User: Which surface of bacterial glutamyl-tRNA amidotransferase does this nanobody cover?

Target: MLYESLKKDMLSARKNKESEKVVWFSSLIGELQRTGAKEFEDAQVITLIKKNIESLKENLKGGSGHEAIQREIEFLSAYLPQQMSEAELKAAVEALVAGGATQMKAVMMGLQSQYGGRYDGKVASGIVKEALSKLA

Starting nanobody: QVQLVESGGGLVQVGGSLRLSCVVSGSISNFPYMGWYRQAPGKRREMVADITLFGGTDYAGSVKGRFTISRDNAKKTSYLQMNNVKPEDTGVYYCRLSGYGDYWGQGTQVTVSS

A model of the two together, with the target as the first chain:
């Protein structure tokens, strides 16, 4: 479904002569297709989009091309579910711990099950580590 | 938590018009795919129209030229404008969101009378 939406939006961008978007769509679709597969699960596409966003954010630290990089991040982010705030993520972690998840693996699995795709894994693991330290 | 509220269904005369709306609420932003499906009793649910994040559309052949799908990303709303309705358009209309899971509304009845 998501992969088909990307292809439809690329065709629309070509028709409307939106060259910057055509390049971004072509890059993303080409990266997916390198596996040789012709169909992709939504989770695979979301994972790739998040990796591309992470890479682009590292390029912002490089100090050049920021406007173009930010436009590409915004474009890719439009295909992601609404990201949880740090406060929302902390509340979700606390609810999982209160529900009996007392180990890192159990809490991270619960987050993935309920909120997969809506948080940064590095941020989440830090929050989980802090929450579990309070149980000792 | 994603919630879908469909509205605009009801009774409409053959040749008339009706506009369906589907409002998305909860912590989820804009979906890459928003669609409308319909089901008559005893039949399979069928796609009517869909729209992608940047405005790519597709229509079932039976509604092409009569129905128009649109979306308002600021309001997180999908619309189905139904013009020149026919008796075969009668059914329950469901909105669908996809791309980060798969979500369906509870449906709204459309009944086309002569």
């Amino acid at each position: 479904m998501l992969y088909e939406s990307l292809k439809k939006d690329m065709l629309s961008a070509r028709k409307n002569k939106e060259s910057e978007k055509v390049v971004w769509f072509s890059s993303l679709i080409g990266e997916l297709q390198r596996t040789g597969a012709k169909e992709f699960e939504d989770a695979q596409v979301i994972t790739l989009i998040k990796k591309n966003i992470e890479s682009l954010k590292e390029n912002l630290k490089g100090g050049s091309g920021h406007e173009a990089i930010q436009r590409e991040i915004e474009f890719l982010s439009a295909y992601l579910p609404q990201q949880m705030s740090e406060a929302e993520l902390k509340a979700a972690v606390e609810a999982l711990v209160a529900g009996g998840a007392t180990q890192m693996k159990a809490v991270m699995m619960g987050l993935q099950s309920q909120y997969g795709g809506r948080y940064d894994g590095k941020v989440a693991s830090g929050i989980v580590k802090e929450a579990l330290s309070k149980l000792a | 938590q994603v919630q879908l509220v469909e509205s605009g269904g009801g009774l409409v005369q053959v040749g008339g018009s009706l506009r369906l709306s589907c409002v998305v609420s909860g912590s989820i932003s804009n979906f890459p795919y928003m669609g409308w499906y319909r089901q008559a009793p005893g039949k399979r649910r069928e796609m009517v129209a869909d729209i992608t994040l940047f405005g790519g559309t597709d229509y079932a052949g039976s509604v092409k030229g009569r129905f128009t799908i649109s979306r308002d990303n600021a309001k997180k709303t999908s619309y189905l404008q139904m013009n020149n309705v026919k008796p075969e358009d009668t059914g329950v209309y469901y909105c669908r969101l996809s791309g980060y899971g798969d979500y369906w509304g509870q449906g709204t009845q459309v009944t086309v009378s002569s």

Model: It covers a helical face bearing target residues S5, K8, D9, F75 and Y79, plus M1 and the loop from L80 to Q82. Numbering is sequential along each chain, rather than by an antibody scheme. All structures and outcomes here are computed predictions, with nothing measured in a lab.

User: The starting nanobody is the first template. Its G56 in CDR2 grazes target D9, and its R96 in CDR3 grazes target M1. Does G56N+R96H improve predicted recognition?

Model: No, predicted recognition worsens. The variant has no reliable pose, so contacts cannot explain the loss or assign it to either mutation.

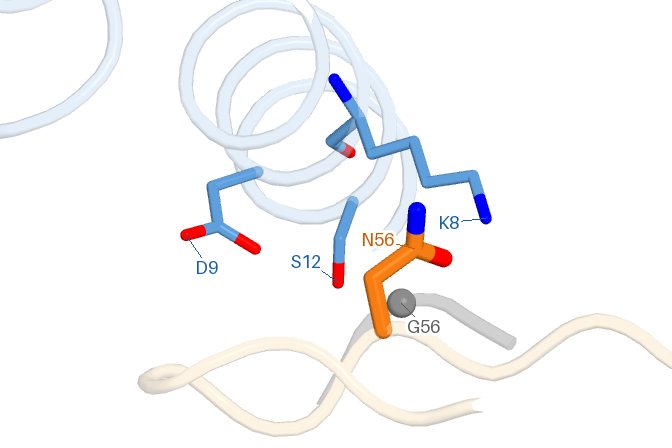
G56N is shown with the old side chain gray, the new one orange, and target K8, D9 and S12 blue. Only one of the repeated predictions is pictured each time, with dashes for its possible hydrogen bonds; the text goes by what most predictions agree on, which may be fewer bonds.

User: Binder S29 in CDR1 only brushes target Q82. If I introduce S29L, does predicted binding go down?

Model: Yes, it drops, and the binder's placement becomes uncertain. Leucine may be too bulky or greasy beside that polar glutamine.

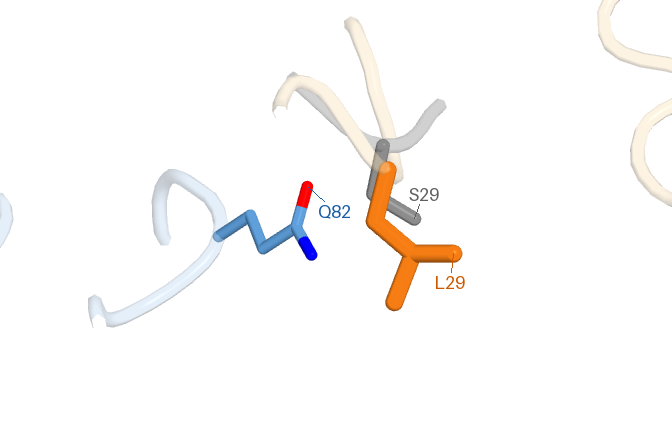
S29L is shown beside target Q82.

User: Binder L53 in CDR2 rests against target A78 and Y79. Tell me plainly whether L53R helps or harms modelled binding.

Model: It harms it. No dependable pose emerges, plausibly because a charged side chain suits this nonpolar patch poorly.

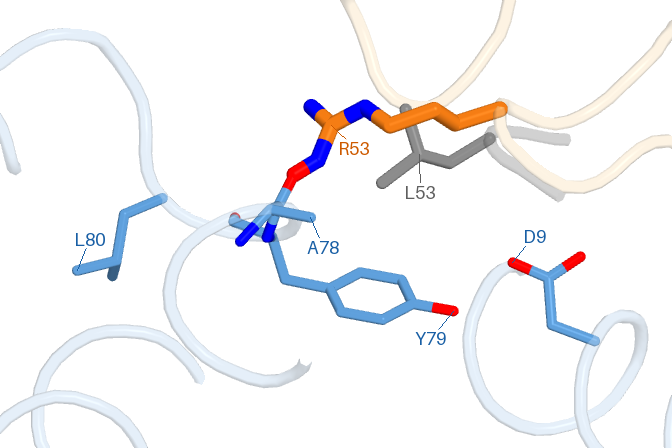
L53R is shown with target D9, A78, Y79 and L80.

User: Binder S27 hydrogen-bonds to target R118. Binder F54 lies against target D9, F75 and Y79, with a backbone hydrogen bond to D9. What's the binding outcome of S27D+F54R?

Model: A predicted reduction, with no settled pose. Losing the aromatic packing is a reasonable suspect, but neither mutation is tested alone.

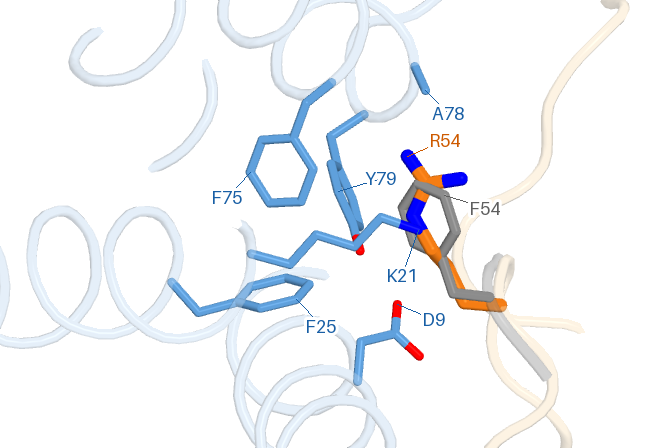
F54R is shown with target D9, K21, F25, F75 and Y79.

User: Binder Y33 touches target M1. Binder Y100 contacts target I46, Y79, L80 and P81, and hydrogen-bonds to the backbone of Y79 and L80. Does Y33M+Y100R reduce the binder's hold?

Model: Yes, the expected hold is reduced, and the pose is unresolved. Removing two rings may cost packing surface, though their shares cannot be separated.

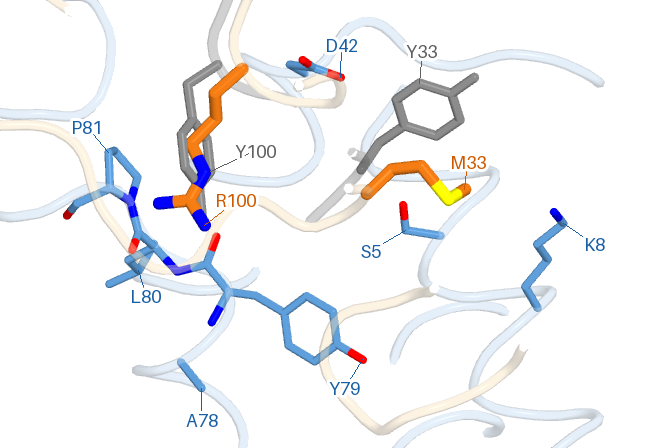
Y33M+Y100R is shown with target S5, K8, D42, Y79, L80 and P81.

User: Binder I28 makes a backbone hydrogen bond to target Q82, and binder Y100 has the contacts just described. Does I28D+Y100F improve recognition?

Model: Yes, predicted recognition improves greatly, and this variant becomes the template. Binder D28 keeps the backbone bond and also packs against target Q82. Binder F100, lacking the hydroxyl, gives up tyrosine's hydrogen bonds and sits against target L2, Y79, L80 and P81.

Elsewhere, binder Y33 reaches target S5, binder F54 reaches target K21, and the binder's G55 backbone bonds to target D9. The salt bridge from binder D50 to target K8 disappears. A less polar ring may seat the whole interface better, but either mutation could be responsible.

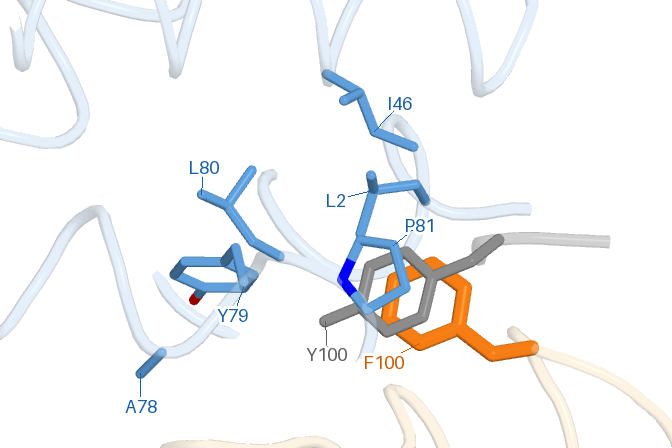
Y100F is shown with target L2, I46, Y79, L80 and P81.

User: Binder T52 in CDR2 presses against target S5 and K8 and hydrogen-bonds to target D9. If I introduce T52S, does predicted binding go down?

Model: Yes, it drops sharply. Serine keeps the D9 bond and S5 contact but loses the packing against K8, suggesting that threonine's methyl group matters. Gains elsewhere, including the restored salt bridge, do not compensate.

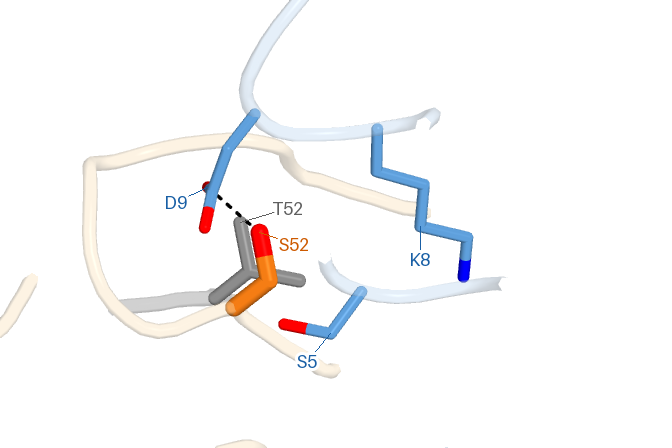
T52S is shown with target S5, K8 and D9.

User: Binder G99 skims target M1 and D42, while binder F100 occupies its nonpolar patch. Tell me plainly whether G99A+F100L helps or harms.

Model: It harms predicted binding. Binder A99 only grazes target D42. Binder L100 keeps target P81 but trades L2, Y79 and L80 for D42, I46 and G117, adding a backbone bond to D42. Leucine may fit the original patch less well than a flat ring, or alanine may redirect the loop.

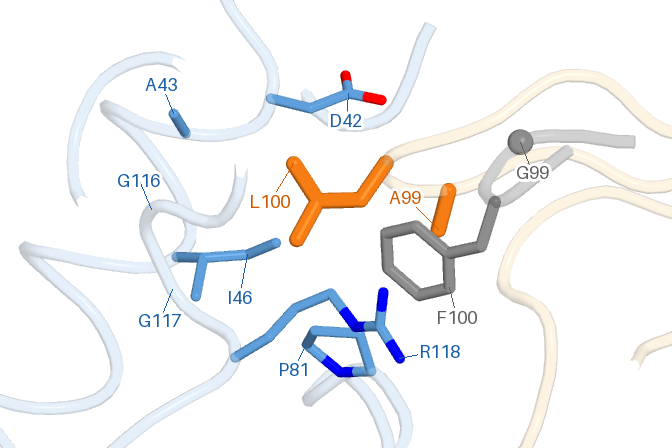
G99A+F100L is shown with target D42, I46, P81 and G117.

User: In this template, binder S27 hydrogen-bonds to target Q82. What's the binding outcome of S27Y?

Model: A computed reduction. Tyrosine lies against Q82 and bonds to its backbone, but binder Y33, F54 and F100 lose target S5, A78 and L2, respectively. Accommodating the ring may shift the binder away from those contacts.

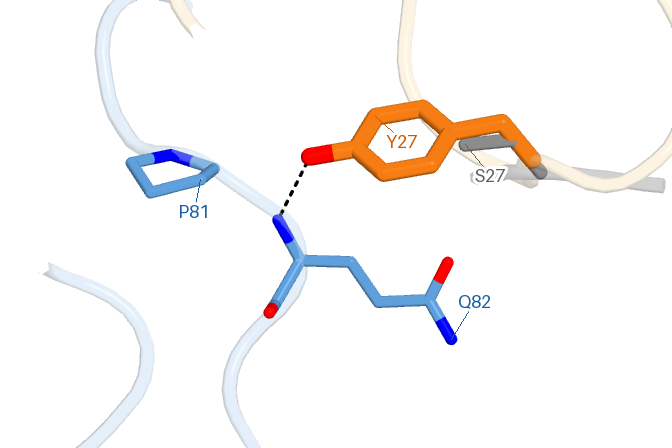
S27Y is shown with target P81 and Q82.

User: Back at binder T52, which contacts target S5, K8 and D9, does T52V loosen the hold?

Model: Yes, the modelled hold is much weaker. Valine touches all three but has no hydroxyl to bond with D9. Although the binder's L53 backbone picks up a bond to D9, binder D28 loses its bond to target Q82. Together with T52S, this suggests the site needs both threonine's hydroxyl and its methyl.

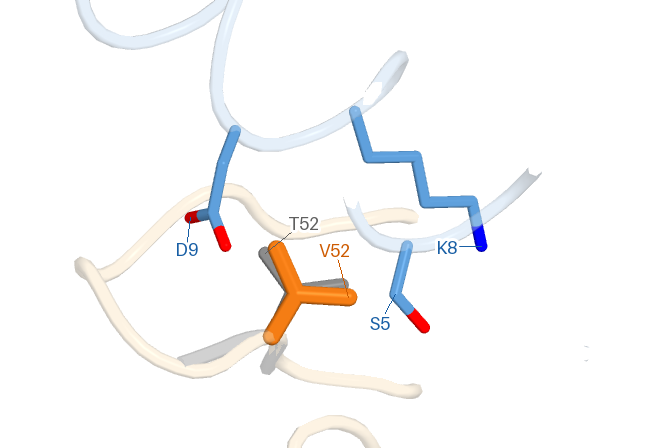
T52V is shown with target S5, K8 and D9.

User: Binder S27 bonds to target Q82, and the binder's G55 backbone bonds to target D9 and S12. Does S27I+G55R improve recognition?

Model: No, predicted recognition worsens greatly. Binder I27 makes no lasting contact, and binder R55 only brushes D9 and S12. Lost hydrogen bonds at either position could explain it.

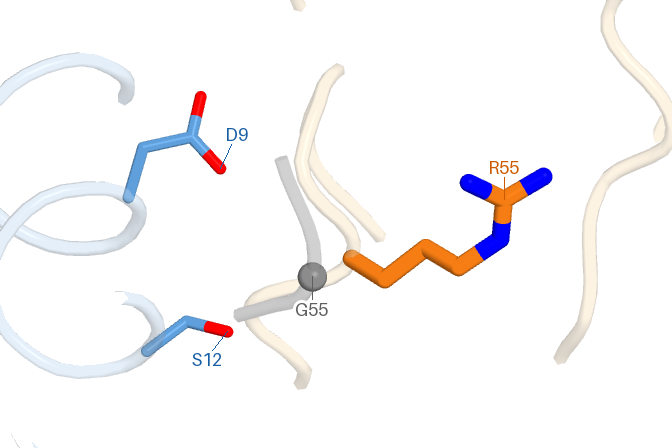
G55R is shown with target D9 and S12.

User: Binder S98 in CDR3 has no consistent target contact in this template. If I introduce S98R, does binding go down?

Model: No, predicted binding goes up, and S98R joins the template. Arginine packs against target M1, so the gain probably comes from its longer reach. No salt bridge is predicted for it.

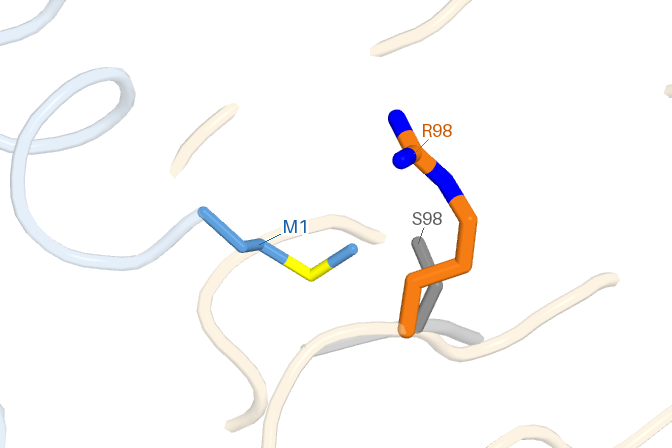
S98R is shown beside target M1.

User: Binder G56 lightly touches target K8, D9 and S12. Tell me plainly whether G56R helps or harms.

Model: It badly harms predicted binding and leaves no trustworthy pose. There may be little room for a side chain so near the helix, which would also fit G56N+R96H.

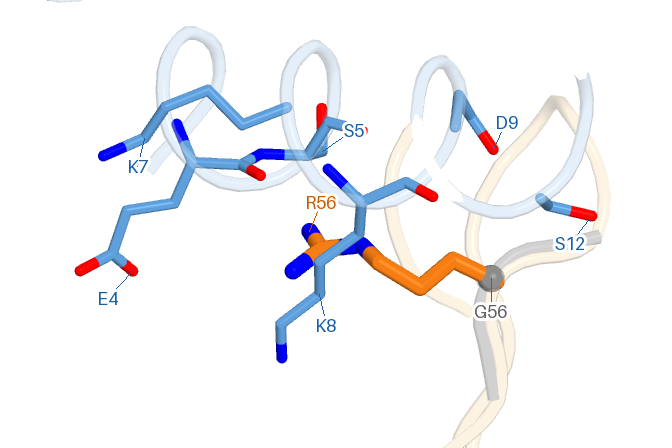
G56R is laid onto the template's pose, near target S5, K8, D9 and S12.

User: Binder Y33 rests on target M1 and S5, while binder T52 contacts target S5 and K8 and bonds to D9. What's the binding outcome of Y33F+T52I?

Model: A large predicted reduction, with the placement uncertain. Isoleucine lacks threonine's hydroxyl, as valine does, which may be enough to explain it. The effect of Y33F alone is unknown.

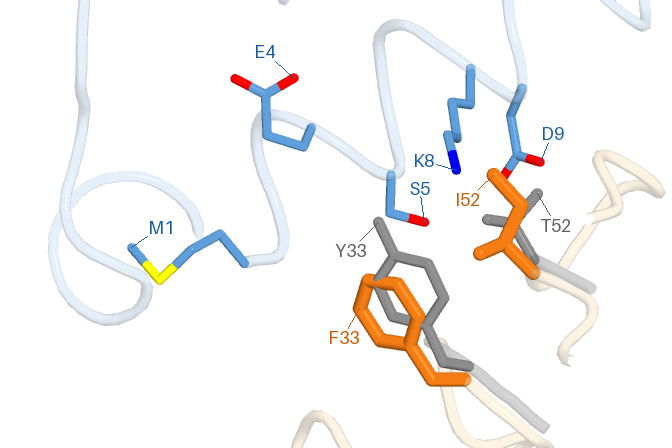
Y33F+T52I is shown with target M1, E4, S5, K8 and D9.

User: Binder T52 and F54 both bond to target D9, and F54 also lies against target D9, K21, F75, A78 and Y79. Does T52L+F54L reduce the hold?

Model: Yes, the expected hold falls steeply, and no clear pose forms. Losing the hydroxyl, the broad aromatic surface or both probably unseats CDR2.

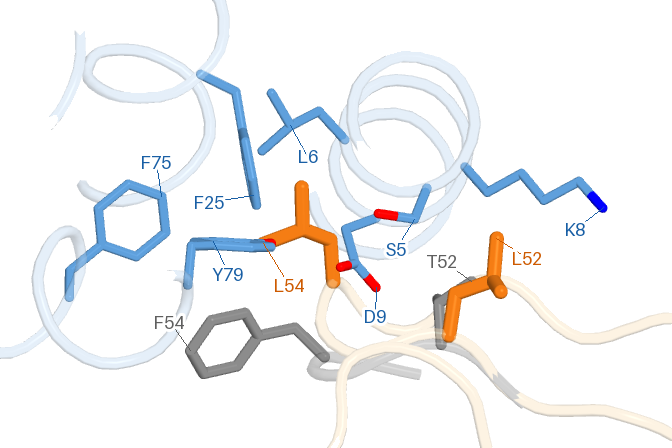
T52L+F54L is laid onto the template's pose, near target S5, K8, D9, F75 and Y79.

User: Binder D28 touches target Q82 and makes a backbone bond to it, while binder G99 skims target M1 and D42. Does D28E+G99K improve recognition?

Model: No, predicted recognition is far worse. Lysine might crowd CDR3, but without a reliable pose the cause stays open.

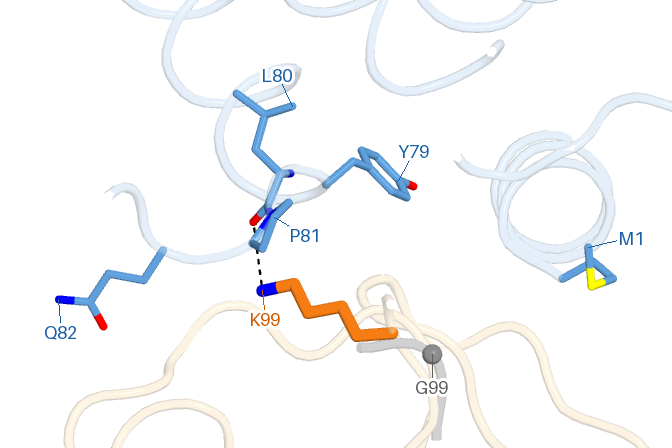
G99K is shown with target M1, Y79, L80, P81 and Q82.

User: Which design comes out best, and what does this target want from a binder?

Model: The best is I28D+S98R+Y100F, with a confidently modelled interface and far better predicted binding than the start.

Its sequence: QVQLVESGGGLVQVGGSLRLSCVVSGSDSNFPYMGWYRQAPGKRREMVADITLFGGTDYAGSVKGRFTISRDNAKKTSYLQMNNVKPEDTGVYYCRLRGFGDYWGQGTQVTVSS

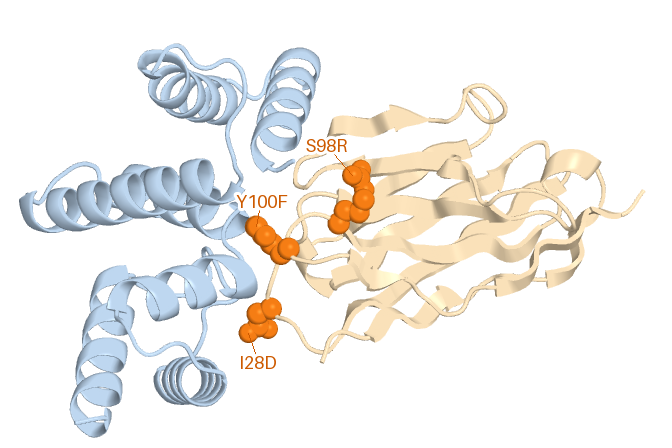
The final complex is shown with the target pale blue, the binder pale orange and the mutated side chains as orange spheres.

The predictions favor a binder CDR2 fitted closely around target D9, with threonine at 52 for both packing and hydrogen bonding, and glycines at 55 and 56. Nonpolar L53 and aromatic F54 of the binder cover the patch around target Y79. In CDR3, they favor a long arginine at 98 reaching target M1, and phenylalanine at 100 against target L2 and Y79 to P81. In CDR1, they favor a small polar residue at 27 and aspartate at 28 beside target Q82, with binder Y33 retained over target M1 and S5. Binder D28 and F100 show their benefit only as a pair.

The predictions disfavor replacing binder T52, adding bulk at 27, 29 or 56, and putting arginine at 53. Paired mutations also caution against losing the rings at 54 and 100 or the glycines at 55 and 99. Restoring the salt bridge from binder D50 to target K8 is not enough, since it returns in several variants predicted to bind worse.